# Mutating a nanobody against a ThuA domain-containing protein

The target is a ThuA domain-containing protein from Bacillales.

Target sequence: MTKYVGNGGSWLAWHSGLASFPVEGAYIKMLKGYFLYHPEKLHLVHYKAFANNSVLPSTTSFEIVDEHYFVHCDSENTNVFLYSESIDGQSAAGWSHSFGEGKVCCLTPAHNKEGLLNEEFLEILRNCVNWLILR

Starting nanobody, numbered sequentially rather than by an antibody scheme: EVQLVESGGGLVQPGGSLRLSCAASDYLDDFILMGWYRQAPGKGREFVAAIFLNGGTLYADSVKGRFTISRDNSKNTVYLQMNSLRAEDTAVYYCAALGLSPYGEQYWGQGTQVTVSS

Here is the predicted structure of the unmutated complex.
């Protein structure tokens, strides 16, 4: 997997894909972040997305009832463009970077269909796919 | 067990048009995005177009303005209208979908041949 991305492949790690591997594995080092925990109950989560020169053309925010994923993120070595906040705290929620000749984008939203159908999230996802594949 | 079945490929002259269809075995609203890739002989698979659940679209620069992706939920089908076809559009065209699930399962069709030739 990391060899594919290093050779110019594109990778989207999404929600539970952030939780599936040991912290010290090559996959987690490629992602530059990993899952820490989530509360047992879904909560209203506020997401703030910030425009940058690569992935997102505009700043926006939205709210969904979600499984609030808290992650560690190597923010000095990746581009964090999405943050999350709920009654349980704050976390990085979307980040992107180059890996060898390839690209990696990671997103924590969303656990359920209602979150995945949120228009602001879908626009963020579309911009991520555009950056991963077309830019 | 999602299945994607492409149809509508064929032989066409330069400047001609074709419409590809991708029939899905599940409702289209079960995919967060669907799209088309193509692969010419001896080359890697190349992105062509995608349509998202909210109707947003993406196109490769090489097809922008000539190809249009659309969806018809009543027929569980995604279409690729290909106009002003060129020889370099000759390829096997694959339908692809990304599942509306936290695991993001990918699904691929078997492909349909498009040949643009005099």
């Amino acid at each position: 997997m990391t060899k594919y991305v290093g050779n110019g492949g594109s990778w989207l790690a999404w929600h539970s894909g952030l939780a599936s591997f040991p912290v010290e594995g090559a996959y987690i080092k490629m992602l530059k972040g990993y899952f820490l925990y989530h509360p047992e109950k879904l909560h209203l989560v506020h997401y703030k997305a910030f425009a940058n020169n690569s992935v997102l053309p505009s700043t926006t925010s939205f709210e969904i009832v979600d499984e609030h994923y808290f992650v560690h993120c190597d923010s000095e070595n990746t581009n964090v463009f999405l943050y999350s906040e709920s009654i349980d705290g704050q976390s990085a929620a979307g980040w992107s970077h180059s890996f060898g000749e390839g690209k990696v984008c990671c997103l924590t939203p969303a656990h359920n269909k209602e979150g995945l159908l949120n228009e602001e999230f879908l626009e963020i996802l579309r911009n991520c796919v555009n950056w991963l594949i077309l830019r | 067990e999602v299945q994607l079945v492409e149809s509508g490929g064929g032989l066409v002259q330069p400047g001609g048009s074709l419409r590809l269809s991708c029939a899905a075995s599940d409702y289209l609203d079960d995919f967060i995005l669907m799209g088309w890739y193509r692969q010419a002989p001896g080359k890697g698979r190349e992105f062509v177009a995608a349509i998202f659940l909210n109707g947003g679209t993406l196109y490769a620069d090489s097809v922008k303005g000539r190809f249009t992706i659309s969806r018809d939920n009543s027929k569980n089908t995604v279409y690729l209208q290909m106009n002003s076809l060129r020889a370099e559009d000759t390829a096997v065209y694959y339908c692809a979908a990304l599942g509306l699930s936290p695991y993001g399962e990918q699904y691929w069709g078997q492909g349909t041949q498009v040949t643009v030739s005099s």

All structures and effects on binding described here are computed predictions, not measurements.

## L33W/L98P

This pair is predicted to be tolerated, with no clear gain, so the starting design remains the incumbent, or best so far. In CDR1, the larger Trp33 rests against target Val129, which leucine only grazed. CDR3 residue 98 makes no lasting contact in either form. The binder shifts, and its Leu53 reaches target Leu122.

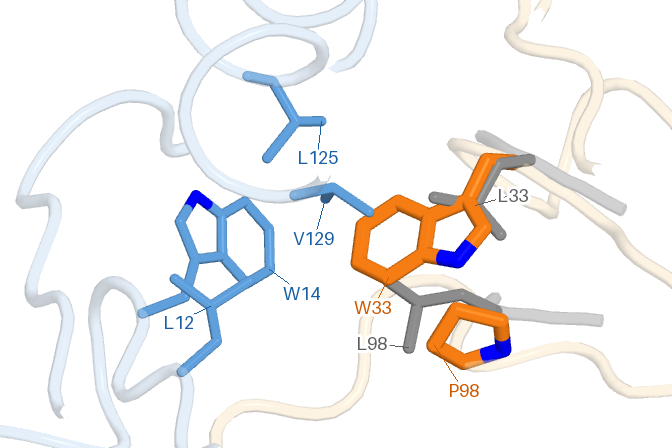
L33W/L98P with target Leu12, Trp14, Leu125 and Val129; old side chains are gray, new ones orange and target residues blue. Only one of the repeated predictions is pictured each time, with dashes for its possible hydrogen bonds; a bond that most other predictions lack is treated as absent in the text.

## L33I/F52Y

Predicted affinity decreases sharply, and the candidate is dropped. In the incumbent, binder Leu33 is marginal, whereas Phe52 of CDR2 lies against target Leu125, Arg126 and Val129. Burying a hydroxyl on this largely nonpolar helix face may be costly, but the mutant has no reliable pose to confirm it.

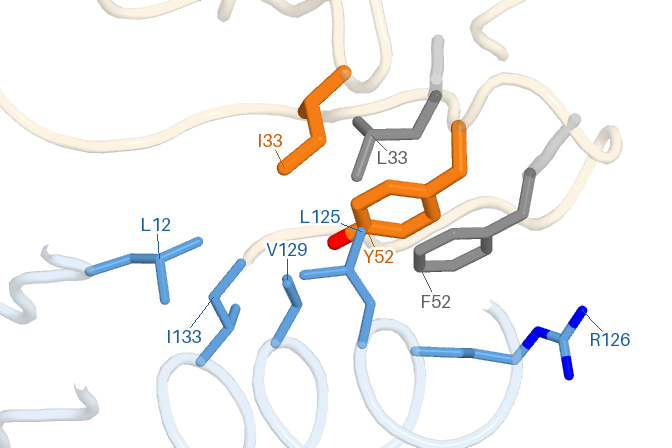
F52Y and L33I with target Leu12, Leu125, Arg126, Val129 and Ile133.

## L33I/P102S

These mutations are predicted to improve binding and are carried forward. Binder Ile33 just brushes target Leu125 and Val129, while Ser102 in CDR3 keeps proline's contact with target His15. Such similar contacts do not explain the gain. The acceptance of Ile33 does suggest that Tyr52 caused the previous loss.

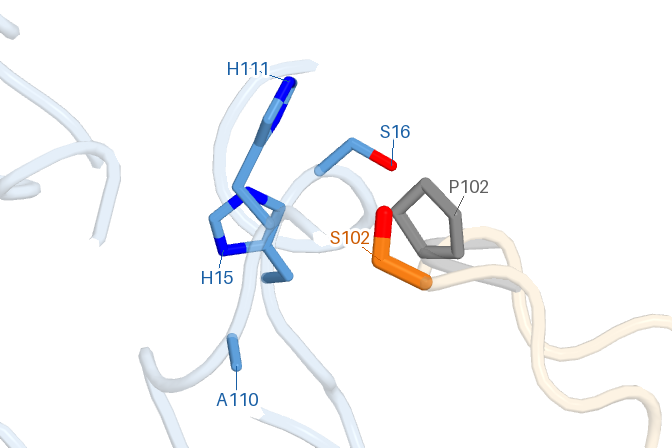
P102S with target His15, Ser16, Ala110 and His111.

## L53I/N54D/G56K

This CDR2 candidate is predicted to be advantageous and becomes the incumbent. Binder Ile53 preserves the packing against target Leu117 and Leu122. Asp54 trades asparagine's hydrogen bond to target Glu119 for a salt bridge with Arg126. Where glycine offered almost nothing, Lys56 pairs with target Glu123 and lies along Arg126, despite their like charges.

Elsewhere, binder Ser102 gains a hydrogen bond to the target's Ala110 backbone, Leu100 reaches target Leu117, and Ile32 loses target Leu116. Charge pairing plausibly contributes, though no single mutation can be credited.

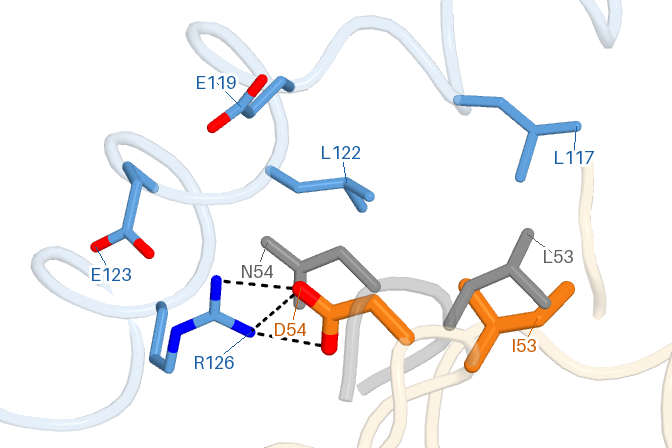
N54D and L53I with target Leu117, Glu119, Leu122, Glu123 and Arg126.

## F52Y/L58W/L98F

The combination is predicted to be severely damaging and cannot be placed with confidence. In the incumbent, binder Phe52 and Leu58 share target Arg126 and Val129, while Leu98 skims target Trp14. Enlarging all three side chains may crowd the interface.

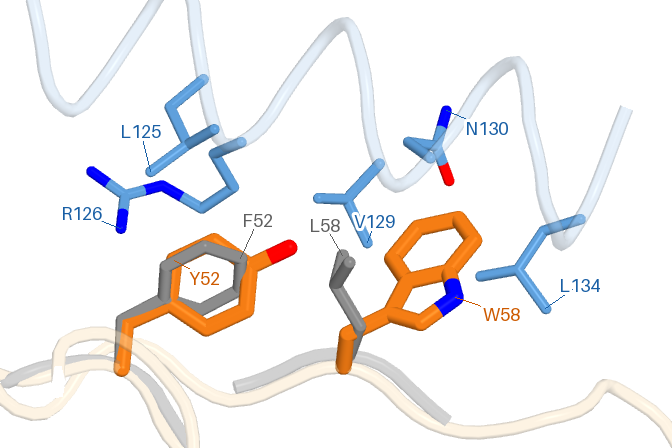
L58W and F52Y laid onto the earlier design's pose, with target Leu125, Arg126, Val129, Asn130 and Leu134.

## I53L/K56Y/Y103L

Predicted affinity decreases greatly, and no dependable pose emerges. Binder residue 53 returns to a leucine that previously made the same contacts. Likelier causes are the loss of Lys56's salt bridge to target Glu123 or of the Tyr103 ring beside target Ser16.

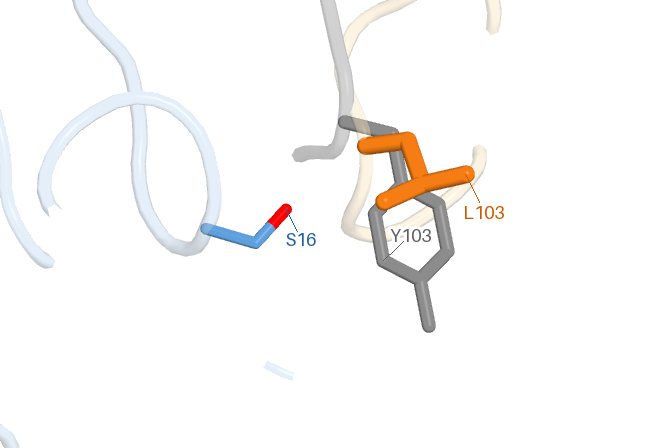
Y103L with target Ser16.

## Y59K/G99P

Predicted affinity increases, and both mutations join the incumbent. Binder residue 59 still only grazes target Leu134, and residue 99 has no stable contact before or after. Proline might stiffen CDR3 in a useful shape, but the contacts offer no explanation.

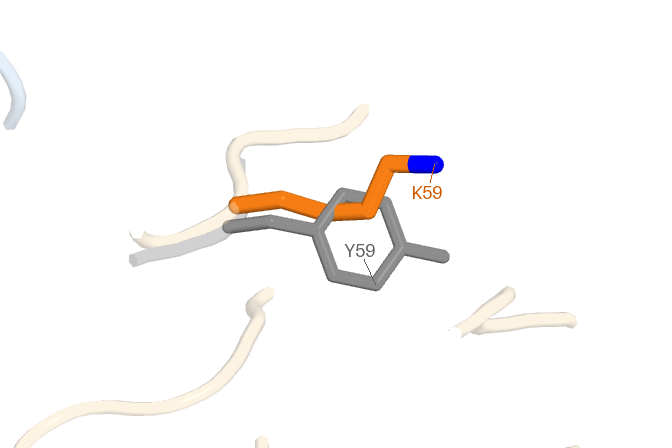
Y59K, with no target residue near enough to be drawn.

## F52Y/L58W/E105P

This candidate is predicted to impair binding severely, and its placement is uncertain. It again enlarges binder Phe52 and Leu58, which fit against target Arg126 and Val129. Binder Glu105 had no persistent contact, although proline there could distort CDR3.

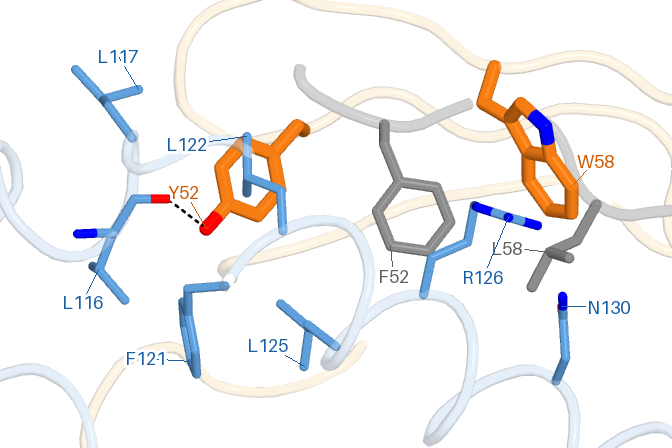
F52Y and L58W with target Leu116, Leu117, Phe121, Leu122, Leu125, Arg126 and Asn130.

## F52Y/L98Q

The pair is predicted to be strongly damaging. Binder Tyr52 keeps target Arg126 but loses Leu125 and Val129, while Gln98, like leucine, hardly meets target Trp14. Binder Leu58 exchanges target Arg126 for Leu134, and Ser102 adds a backbone hydrogen bond to target Ser16. Every Tyr52 candidate has fared poorly, suggesting that the hydroxyl is unsuited to this nonpolar patch.

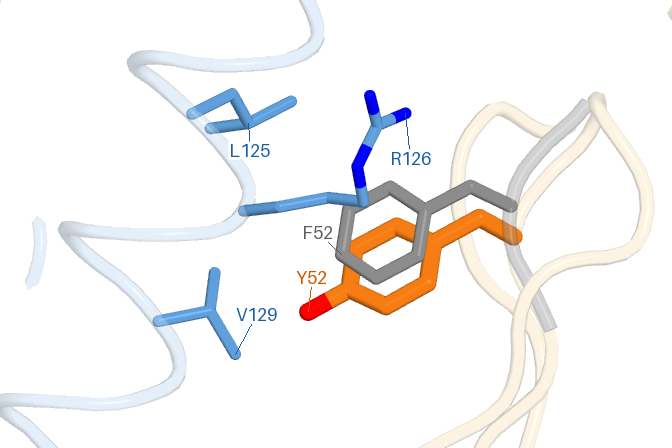
F52Y with target Leu125, Arg126 and Val129.

## K56G/K59Y/S102P

Restoring these three starting residues is predicted to impair binding greatly. Binder Gly56 gives up the salt bridge to target Glu123, and residue 59 stays peripheral. Pro102, which cannot donate a hydrogen bond, retains target His15 but loses both Trp14 and the bond to Ala110. Either set of lost contacts could be responsible.

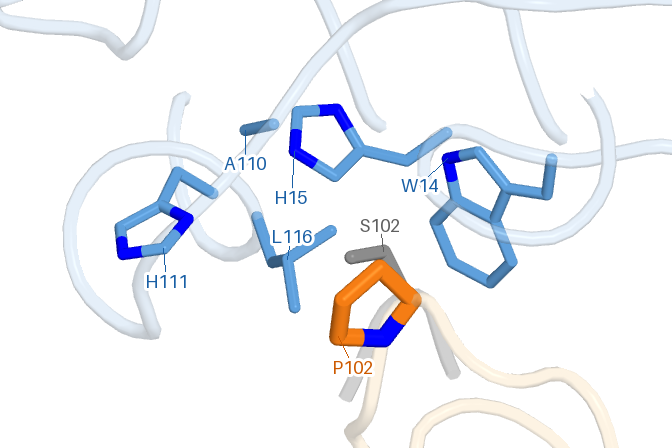
S102P with target Trp14, His15, Ala110, His111 and Leu116.

## I32V/L100S/Y103G

These smaller residues are predicted to be tolerated, but do not displace the incumbent. Binder Val32 keeps target Trp14 while losing Leu122 and Leu125, and Ser100 keeps target Leu116 while losing Lys113 and Leu117. The pose shifts, and binder Ser102 sheds its contacts.

In possible compensation, binder Leu98 settles against target Trp14, and Gly103 replaces tyrosine's contact with target Ser16 by a backbone-to-backbone hydrogen bond with Trp14.

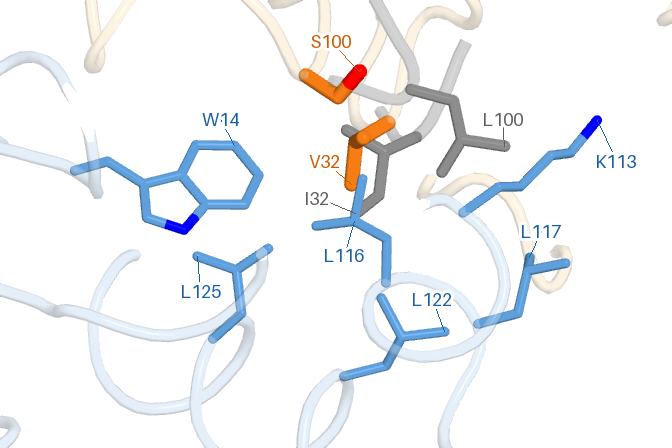
I32V and L100S with target Trp14, Lys113, Leu116, Leu117, Leu122 and Leu125.

## K56S/L58I/S102R

Predicted affinity decreases steeply. Binder Ser56 hydrogen-bonds to target Arg126 but forfeits the Glu123 salt bridge. In a shifted pose, Ile58 meets target Leu134 instead of Arg126, Val129 and Asn130. Binder Arg102 contacts target His15, Ser16 and His111, with backbone hydrogen bonds to Ser16 replacing the bond to Ala110. The new interactions apparently cannot repay those lost.

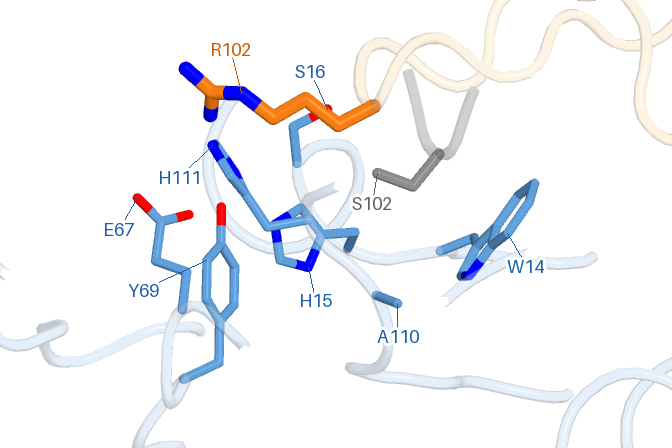
S102R with target Trp14, His15, Ser16, Glu67, Tyr69, Ala110 and His111.

## F52V/E105D

This candidate is predicted to be highly damaging. Binder Val52 merely brushes target Leu122 and Arg126, and Asp54 loses its packing against Leu122. Binder Asp105 scarcely reaches target Lys3, while Ser102 gains a backbone hydrogen bond to target Ser16. Valine is probably too short to fill the phenyl ring's place.

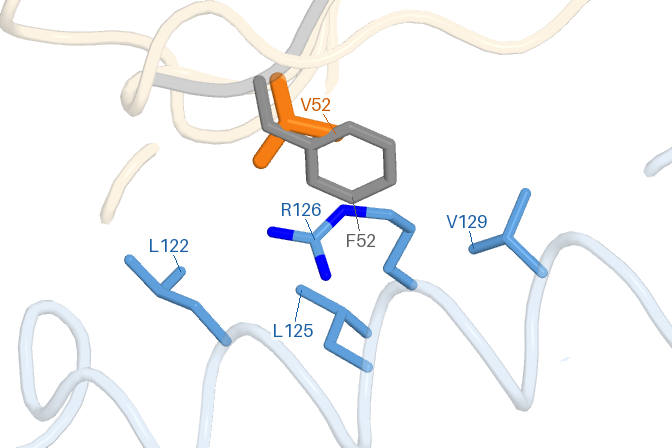
F52V with target Leu122, Leu125, Arg126 and Val129.

## D30Y/K56H

The mutations are predicted to impair binding, though less drastically. Binder Tyr30 loses aspartate's faint contact with target Lys113. His56 still lies against target Arg126 but, being shorter than lysine and mostly neutral, is a poor partner for Glu123. The missing salt bridge is the likelier cause.

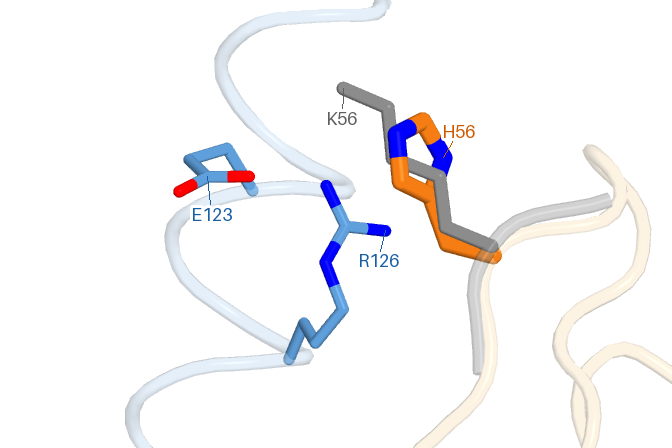
K56H with target Glu123 and Arg126.

## D30E/D54A

A large decrease in affinity is predicted, with no trustworthy pose. D30E conserves charge at a marginal binder position, whereas D54A removes the side chain that touched target Leu122 and paired with Arg126. Suspicion therefore falls mainly on D54A.

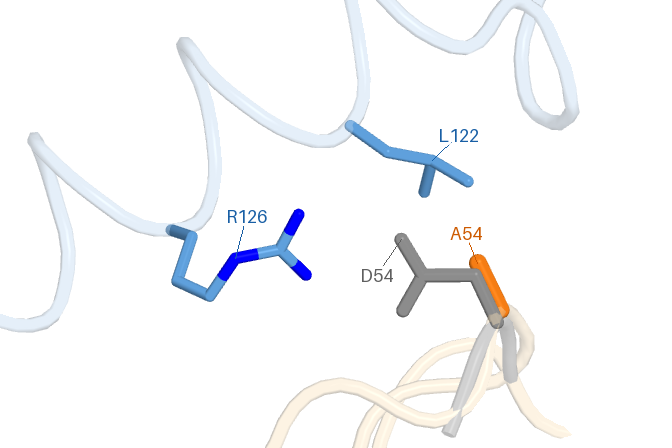
D54A laid onto the earlier design's pose, with target Leu122 and Arg126.

## I32L/F52P/L100F

This set is predicted to be very damaging and leaves the binder's position unresolved. Proline removes the ring that covered target Leu125 and Val129 and may bend CDR2. The other mutations reshape binder Ile32, beside target Trp14, and Leu100, beside target Leu116 and Leu117. Nonpolar character alone seems insufficient.

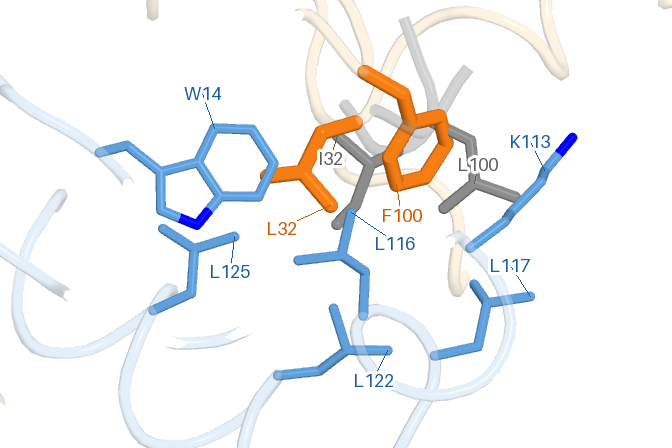
I32L and L100F with target Trp14, Lys113, Leu116, Leu117, Leu122 and Leu125.

## I53T/D54E/L58Y

These CDR2 mutations are predicted to impair binding severely. Without a credible pose, the reasons are conjectural. Binder Thr53 puts a hydroxyl where isoleucine met target Leu117 and Leu122, Glu54 lengthens the partner of target Arg126, and Tyr58 may be too bulky beside target Val129 and Asn130.

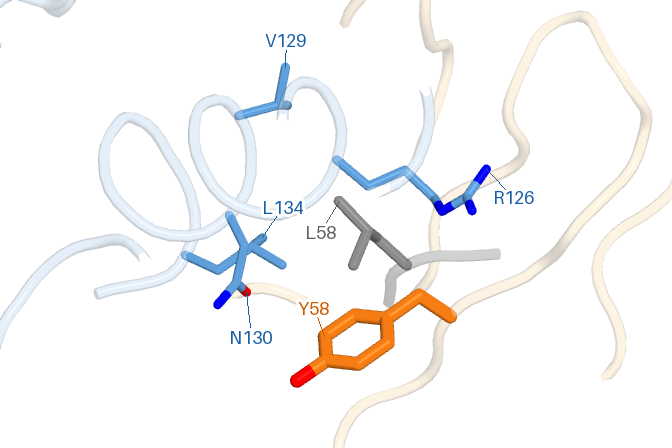
L58Y with target Arg126, Val129, Asn130 and Leu134.

## The resulting design: L33I/L53I/N54D/G56K/Y59K/G99P/P102S

The best design overall is the incumbent established by Y59K/G99P. Its modelled interface is confident, and it is predicted to bind far better than the starting nanobody.

Final sequence: EVQLVESGGGLVQPGGSLRLSCAASDYLDDFIIMGWYRQAPGKGREFVAAIFIDGKTLKADSVKGRFTISRDNSKNTVYLQMNSLRAEDTAVYYCAALPLSSYGEQYWGQGTQVTVSS

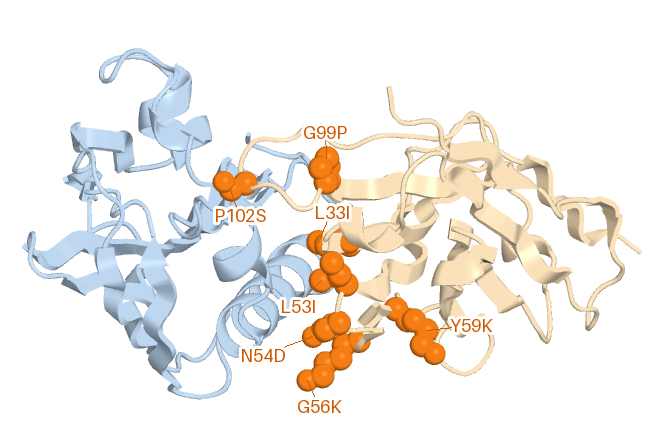
The final complex, with the target pale blue, the binder pale orange and side chains that differ from the start as orange spheres.

## What the target asks of a binder

The predictions favor a closely fitted nonpolar surface against the target's helices. Binder Phe52 and Leu58 cover the stretch from target Leu125 to Asn130, Ile53 meets target Leu117 and Leu122, and framework Phe47 covers target Ile133 and Leu134. Framework Tyr37 adds a hydrogen bond to the target's Val5 backbone.

They also favor complementary charges, with binder Asp54 facing target Arg126 and binder Lys56 facing target Glu123. In CDR3, a small hydrogen-bond donor at 102 appears to suit the target's Ala110 backbone. Binder Ile32, Leu100 and Tyr103 supply packing but can shrink together, and Lys59 with Pro99 is favored despite little direct contact.

The changes to avoid, although each was tried only in combination, are adding a hydroxyl to the binder's Phe52 or removing its ring, enlarging or β-branching Leu58, replacing Asp54 or Lys56, and putting proline or arginine at 102.